Side chains at the interface of a minibinder and a MarR family regulator

The starting design is a minibinder of 68 residues that sits with its third helix against a DNA-binding MarR family transcriptional regulator from Actinomycetes. All structures and binding changes described here are computed predictions, not observations.

The starting design: PLFTEKQIKALNDEELLREARSYRDEKPKEIREDPDLSEEQVAEYLKVAYSNYNVMKYELEKRGVPVD

The target: MRTEHDEVASRVLPLALNRVAARLNTETGQALAGTGLTLDQWRVLDVLATTEGLAMSEIAAAAVITGPTLTRAVDRLVDRAYIYRNLDHTDRRRVLVRLSERGAEVHRELASRVADALAASLRRLDAAEAAQLRMLLDRLAGG

Backbone model:
């Protein structure tokens, strides 16, 4: 038997999360205006910026991008020499996608612009509230 | 052999130009003709070669060296 808490959470929470995500995505996209990068391309760069390289499946999971859309985003970033693919000689089936030095420079500049664009929204929460929200979201995602 | 970006930057202009042309022209032919590669592996390795070519091309452009 479901409680009142369960019924309210099932009705309210999915819409609330979607609304916040949509707002942050819109603000990020506006910060990218004029750069020639899509939101998906930005997310790929951002995910790769903290790694020495990831397989396509790992990027898909981290950036939350579907397979065909991810392939297109990666191909466009390769065309611009922002990322590249590398083959592990000890395992020819392992292909990693890596951020190039040019891609890292672009990411660094745009990361500052994105942070500035999101600042007002993110400052609605103080540092403790933001840390707690992140922890709660990780729990809900299964992590 | 695959190049890291550090290895690419360590090549002099003549070496880098030779490697860029190899990744544009010779490596794709070798990949397509390799009897040990599946169709899926060929497609993936061609993408690897292309991406390496683009990084090499960008570095050559920074040096003022045309690929063609």
């Amino acid at each position: 038997m479901r409680t009142e808490h369960d019924e309210v959470a099932s009705r309210v929470l999915p819409l609330a999360l979607n609304r916040v995500a949509a707002r942050l995505n819109t603000e990020t996209g506006q910060a990218l205006a004029g750069t020639g990068l899509t939101l998906d391309q930005w997310r790929v760069l951002d995910v790769l910026a903290t790694t020495e390289g990831l397989a396509m499946s790992e990027i898909a999971a981290a950036a939350v991008i579907t397979g065909p859309t991810l392939t297109r985003a990666v191909d466009r970033l390769v065309d611009r020499a922002y990322i590249y693919r590398n083959l592990d000689h000890t395992d020819r089936r392992r292909v990693l996608v890596r951020l190039s030095e040019r891609g890292a420079e672009v990411h660094r500049e745009l990361a500052s612009r994105v942070a500035d664009a999101l600042a007002a929204s993110l400052r609605r929460l103080d540092a403790a509230e933001a840390a707690q929200l992140r922890m709660l979201l990780d729990r809900l995602a299964g992590g | 052999p695959l190049f890291t970006e550090k290895q690419i930057k360590a090549l002099n202009d003549e070496e880098l130009l030779r490697e860029a042309r190899s990744y544009r022209d010779e490596k794709p032919k070798e990949i397509r003709e390799d009897p040990d590669l599946s169709e899926e592996q060929v497609a993936e390795y061609l993408k690897v070669a292309y991406s390496n070519y683009n990084v090499m091309k960008y570095e050559l452009e920074k040096r003022g060296v045309p690929v063609d």

Along helix 3, the binder's E44, Y45, K47, V48, S51, N52 and V55 face the target's strand residues Y84, R85, L87 and V95. The binder's Y50, S51 and N54 meet a target helix bearing V78 and D79, and its Y58 rests on target R102. Nearer the binder's N-terminus, L2 touches target L87 and H89, while E5 and K9 reach target E101.

Does the S51M mutant hold onto the target as well as the starting design? No, it is predicted to hold on far less well. Binder S51, in helix 3, nestles against target V78 and Y84 and hydrogen bonds to the backbone of R85. With methionine, no reliable bound arrangement emerges. The longer side chain lacks the hydroxyl and probably cannot fit.

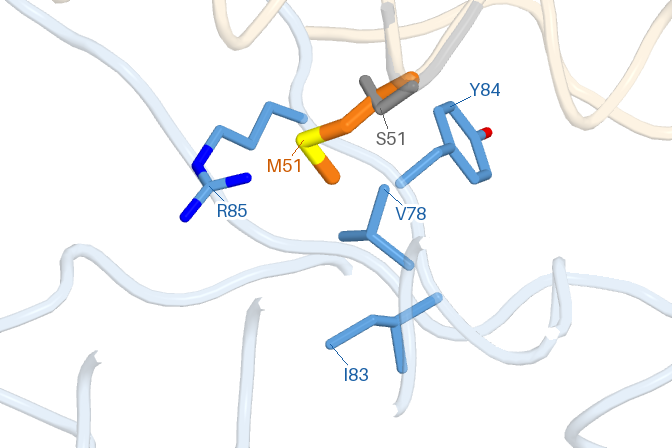
S51M laid onto the earlier design's pose, with the old side chain gray, the new one orange and target V78, I83, Y84 and R85 blue. Each close-up shows one of several predicted models, with close polar atoms joined by dashes; some don't hold up in repeat predictions, and the text doesn't count them.

Is K9R expected to raise or lower affinity? Neither. Binder K9, in helix 1, lies against target E101 and forms a salt bridge with it. Arginine gives up the packing but keeps the bridge, so either positive side chain seems to serve. K9 stays.

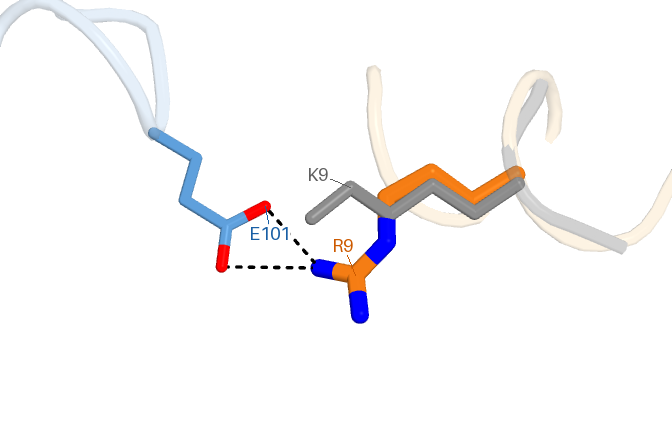
K9R beside target E101.

Does S51D compromise binding? Yes, predicted binding is weaker, and the binder can no longer be placed with confidence. Aspartate puts a charge against target V78 and Y84 and cannot donate a hydrogen bond as serine can, either of which may be costly.

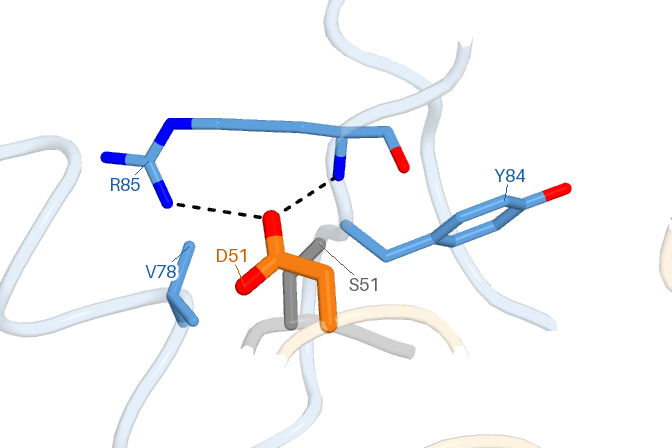
S51D with target V78, Y84 and R85.

Which binds more tightly, the S51I mutant or the best design so far? The best design so far, still the starting one, by a wide predicted margin. The mutant finds no dependable placement. Branched isoleucine cannot replace serine's bond to the target's R85 backbone, and all three replacements suggest that this site wants a small hydroxyl-bearing residue.

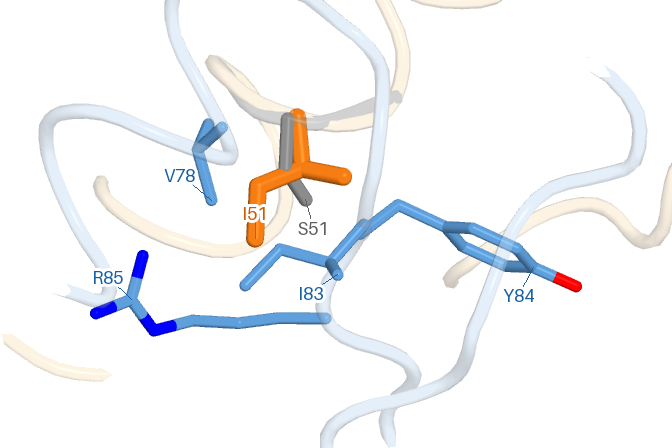
S51I laid onto the earlier design's pose, with target V78, I83, Y84 and R85.

With L37Y, does the binder keep its grip? Yes, the modelled grip is about the same. Position 37 lies in a binder loop, where neither residue makes lasting contact with the target. Binder Y45 loses its contact with target L87 at no evident cost, and L37 is kept.

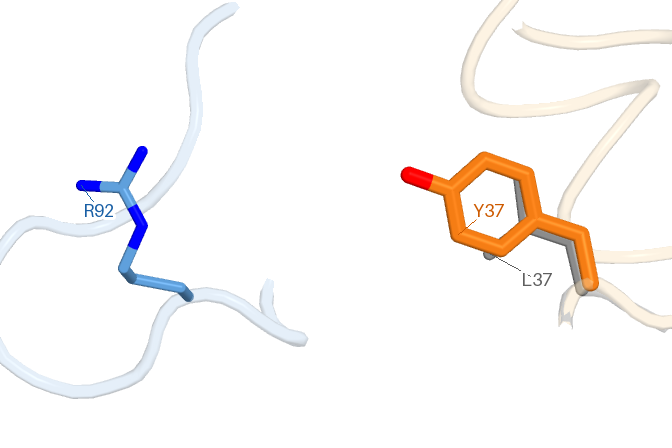
L37Y with target R92.

Should we expect F3Y to enhance affinity or reduce it? It is expected to do neither. The binder's loop residue F3 only grazes target N86, and tyrosine merely brushes Y84 and N86. An added hydroxyl at this fringe apparently has little to do, and F3 remains.

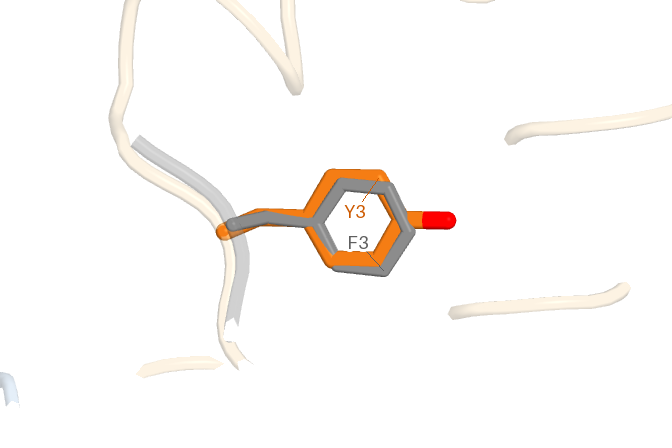
F3Y, with no target residue near enough to be drawn.

Can you tell whether K47I harms binding? It does, according to the prediction. Binder K47, in helix 3, lies along target R85 although both are positive. Removing that repulsion sounds helpful, yet the mutant has no convincing bound position. Perhaps isoleucine, shorter and branched near the backbone, cannot reproduce lysine's packing.

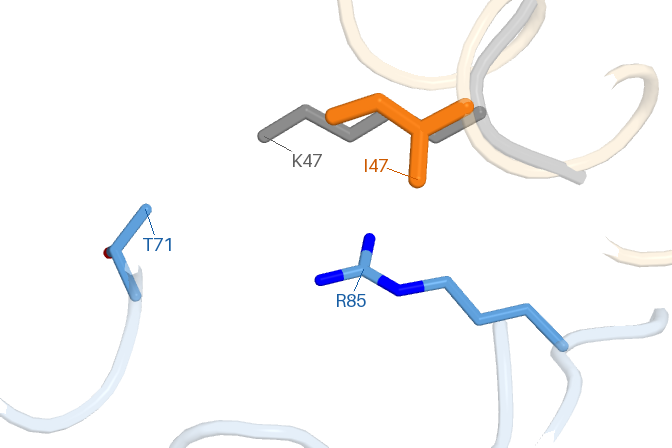
K47I with target T71 and R85.

Set V48W beside the best design so far: which is the tighter binder? The prediction favors the existing design. Its V48, in helix 3, fits against target R85 and V95, whereas tryptophan leaves the binder's placement uncertain. The large indole ring is probably too much for the space over these strands.

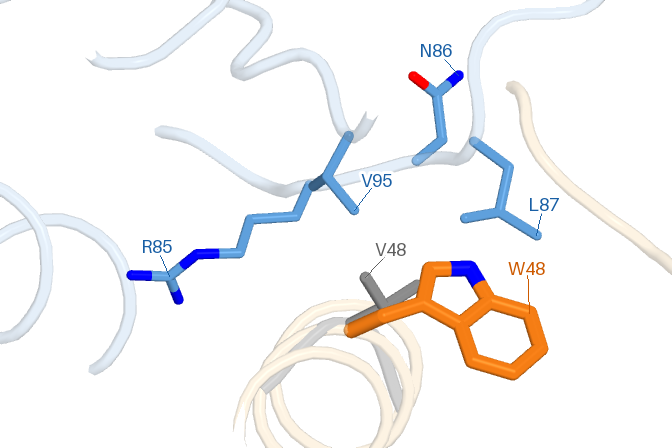
V48W with target R85, N86, L87 and V95.

Does the L2E mutant hold on as well as before? Yes, about as well in the model. Leucine in the binder's N-terminal loop touches target L87 and H89. Glutamate instead meets N86 and L87 and hydrogen bonds to the L87 backbone. The trade looks even, and it is not carried forward.

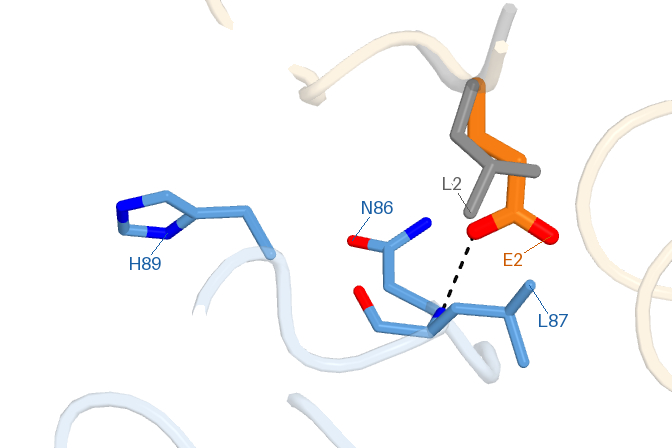
L2E with target N86, L87 and H89.

Is V48I likely to be affinity-enhancing or affinity-reducing? It is expected to be enhancing. Isoleucine keeps valine's contacts with target R85 and V95 and also reaches L87, while binder Y45 loses touch with that leucine. In this setting, one more carbon may fill space without tryptophan's crowding. V48I becomes part of the best design so far.

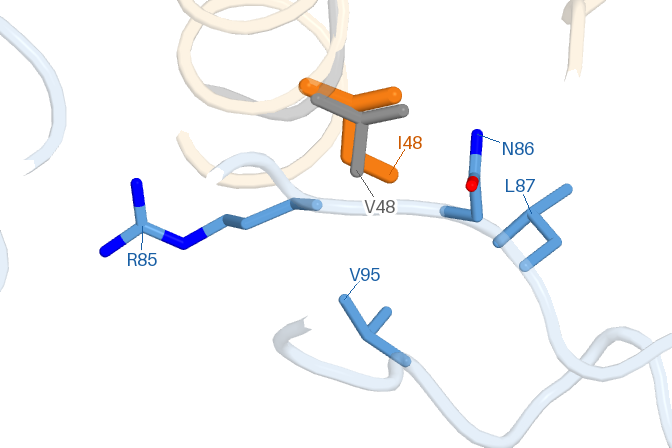
V48I with target R85, N86, L87 and V95.

Does adding N52L compromise binding? No, it greatly strengthens predicted binding. Binder N52, in helix 3, hydrogen bonds to the backbone of target R85. Leucine gives that up and settles against target Y84, and binder I48 gains contact with target N86. Covering an aromatic ring plausibly earns more than a hydrogen bond that water could also supply. N52L is carried forward with V48I.

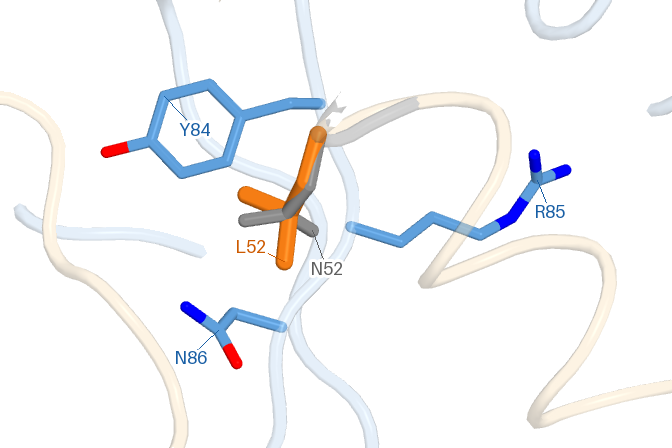
N52L with target Y84, R85 and N86.

Compare Y58E with this new best design so far: which binds more tightly? The design that keeps tyrosine, and the computed gap is large. Binder Y58, late in helix 3, lies against target R102. Glutamate might seem a natural partner for arginine, but it yields no trustworthy complex. A broad ring seems to matter more here than an opposite charge.

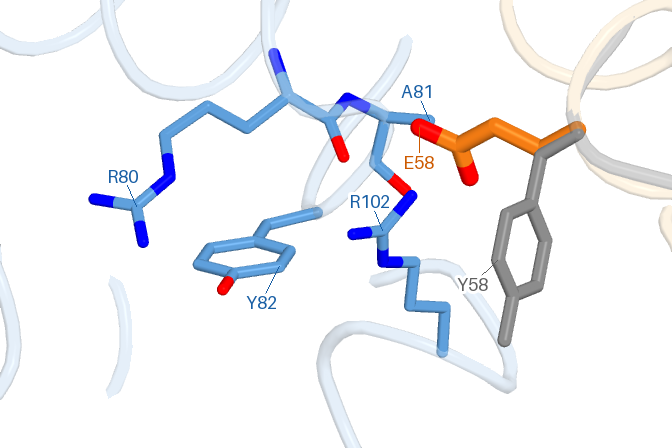
Y58E laid onto the earlier design's pose, with target R80, A81, Y82 and R102.

Is the target held as firmly after L2F? Yes, and the predicted hold is firmer still. Phenylalanine, like the leucine before it, rests on target L87. Elsewhere, binder Y45 regains its contact with L87, and binder E5 no longer has its negative charge close to target E101. These shifts, or the ring's wider surface, may account for the gain. L2F joins V48I+N52L in the best design so far.

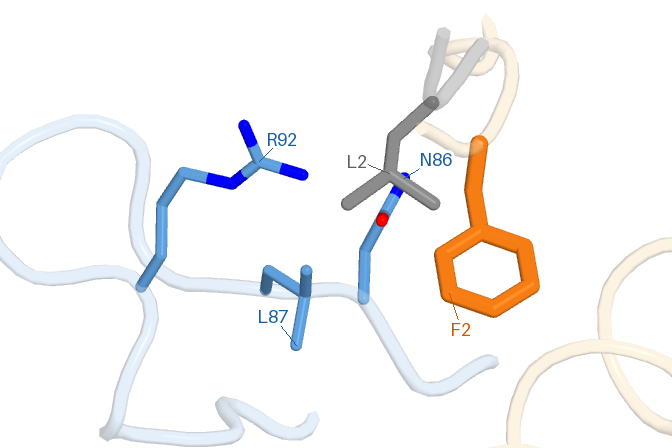
L2F with target N86, L87 and R92.

Would Y50H push affinity up or down? Neither is expected. Binder Y50, in helix 3, covers target V78 and hydrogen bonds to D79, while the smaller histidine only skims both. Those contacts apparently contribute little, but with nothing gained, Y50 stays.

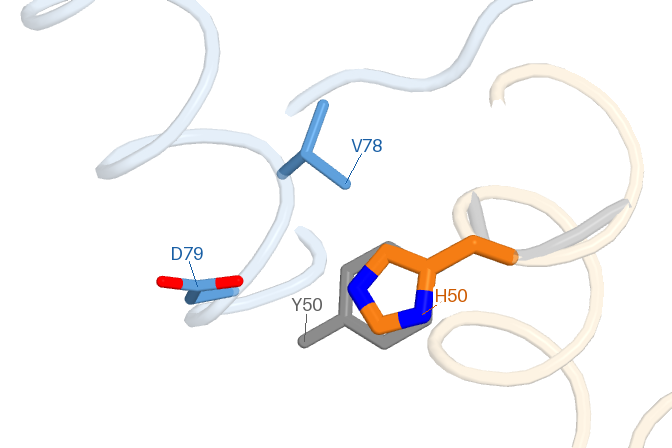
Y50H with target V78 and D79.

Is binding impaired by N54P? No, modelled binding is intact. Binder N54 hydrogen bonds to the backbone of target V78 and touches A81, and proline keeps only the A81 contact. Binder Y50 also lets go of target V78 and D79. The like-charge pairing of binder K47 with target R85 disappears, while that of binder E5 with target E101 returns. Proline usually strains a helix, and the contacts do not explain this tolerance. N54 is retained.

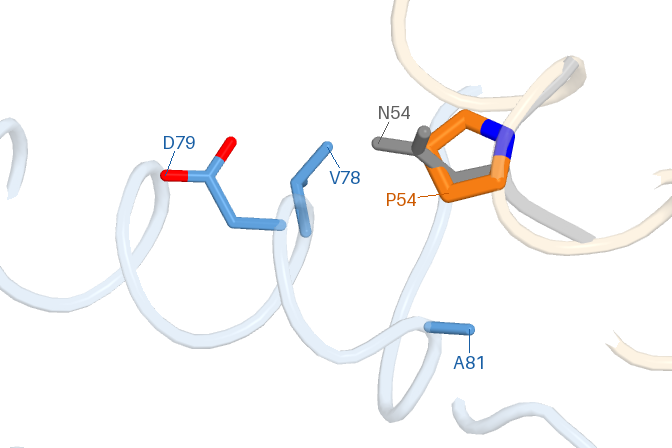
N54P with target V78, D79 and A81.

Between K47Y and the best design so far, which grips harder? Neither; they are predicted to be about equal. Tyrosine keeps lysine's contact with target R85 without the repulsion, reaches V78 and hydrogen bonds to D75, though binder E5 again nears the like charge of target E101. Set against K47I, this suggests that reach matters more than charge. The replacement is not adopted.

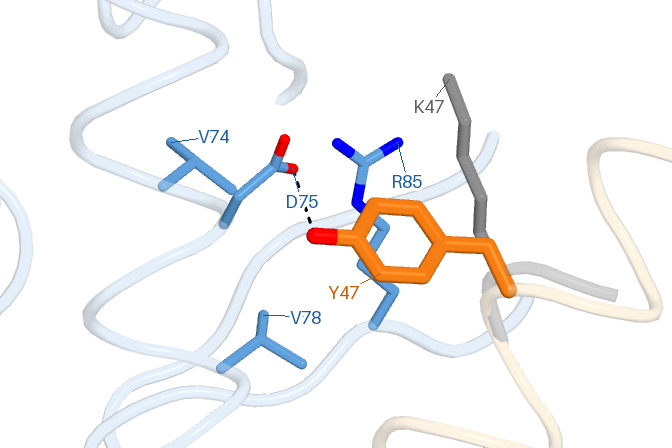
K47Y with target V74, D75, V78 and R85.

Does the Y58W mutant still hold the target as well? Yes, its computed hold is much the same. Tryptophan lies against target R102 as tyrosine does, supporting the idea that this arginine suits an aromatic face. The larger ring brings no clear benefit, so Y58 remains.

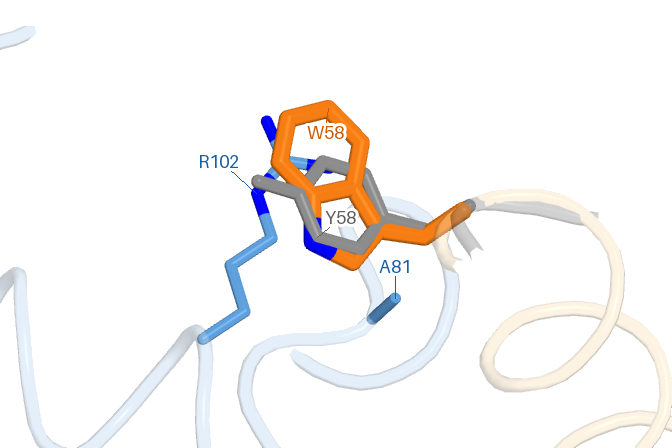
Y58W with target A81 and R102.

Is the reversal I48V expected to enhance or reduce affinity? Neither. Valine keeps its contacts with target R85 and V95 but loses N86 and L87. Isoleucine's earlier advantage thus seems to depend on its surroundings, perhaps because the extra packing matters less once the binder has F2 and L52. I48 stays in place.

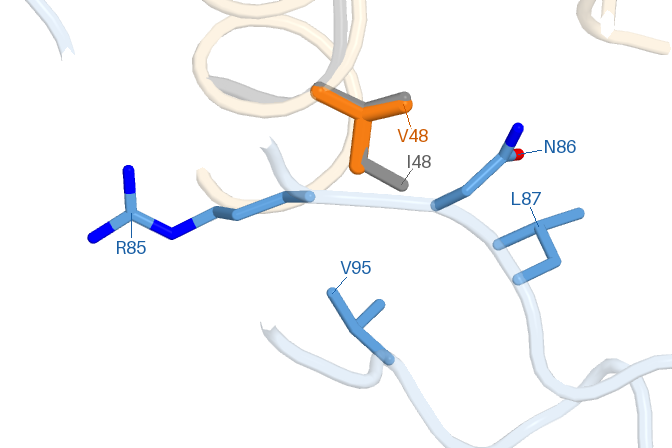
I48V with target R85, N86, L87 and V95.

Does Y50R undermine binding? No, predicted binding is preserved. Arginine exchanges tyrosine's contact with target V78 and hydrogen bond to D79 for a salt bridge with D79. As with histidine, the position appears forgiving, and Y50 is kept.

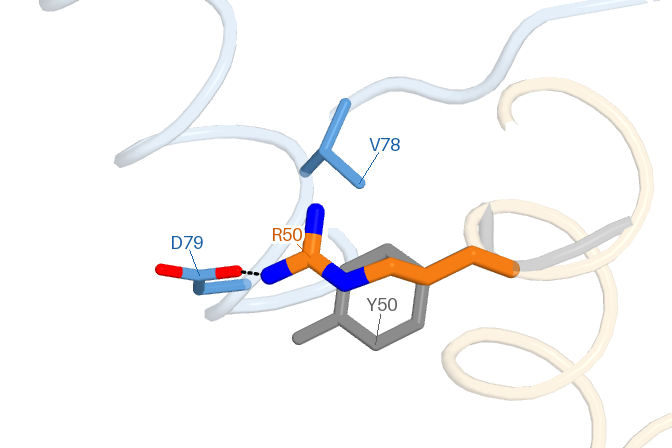
Y50R with target V78 and D79.

The best design overall is therefore L2F+V48I+N52L, which has a confidently modelled interface and is predicted to bind far better than the start.

Its sequence: PFFTEKQIKALNDEELLREARSYRDEKPKEIREDPDLSEEQVAEYLKIAYSLYNVMKYELEKRGVPVD

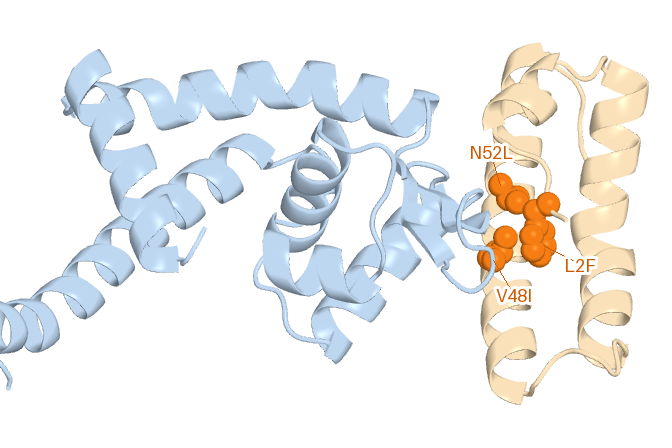
The whole final complex, with the target pale blue, the binder pale orange and the side chains of L2F+V48I+N52L as orange spheres.

So what does this target want from a binder? The predictions favor a helix fitted closely to the target strand from Y84 to L87. That means a small serine at binder position 51, a hydrophobic leucine at 52 against target Y84, and a modest branched residue at 48, where isoleucine matches or beats valine depending on context. They also favor aromatic rings on either flank: phenylalanine at binder position 2 on target L87, and tyrosine or tryptophan at 58 on target R102.

Binder position 47 does equally well with lysine or tyrosine, both long enough to lie along target R85, and positions 3, 9, 37, 50 and 54 tolerate the replacements tried. The predictions argue against bulk or negative charge at 51, tryptophan at 48, isoleucine at 47 and glutamate at 58.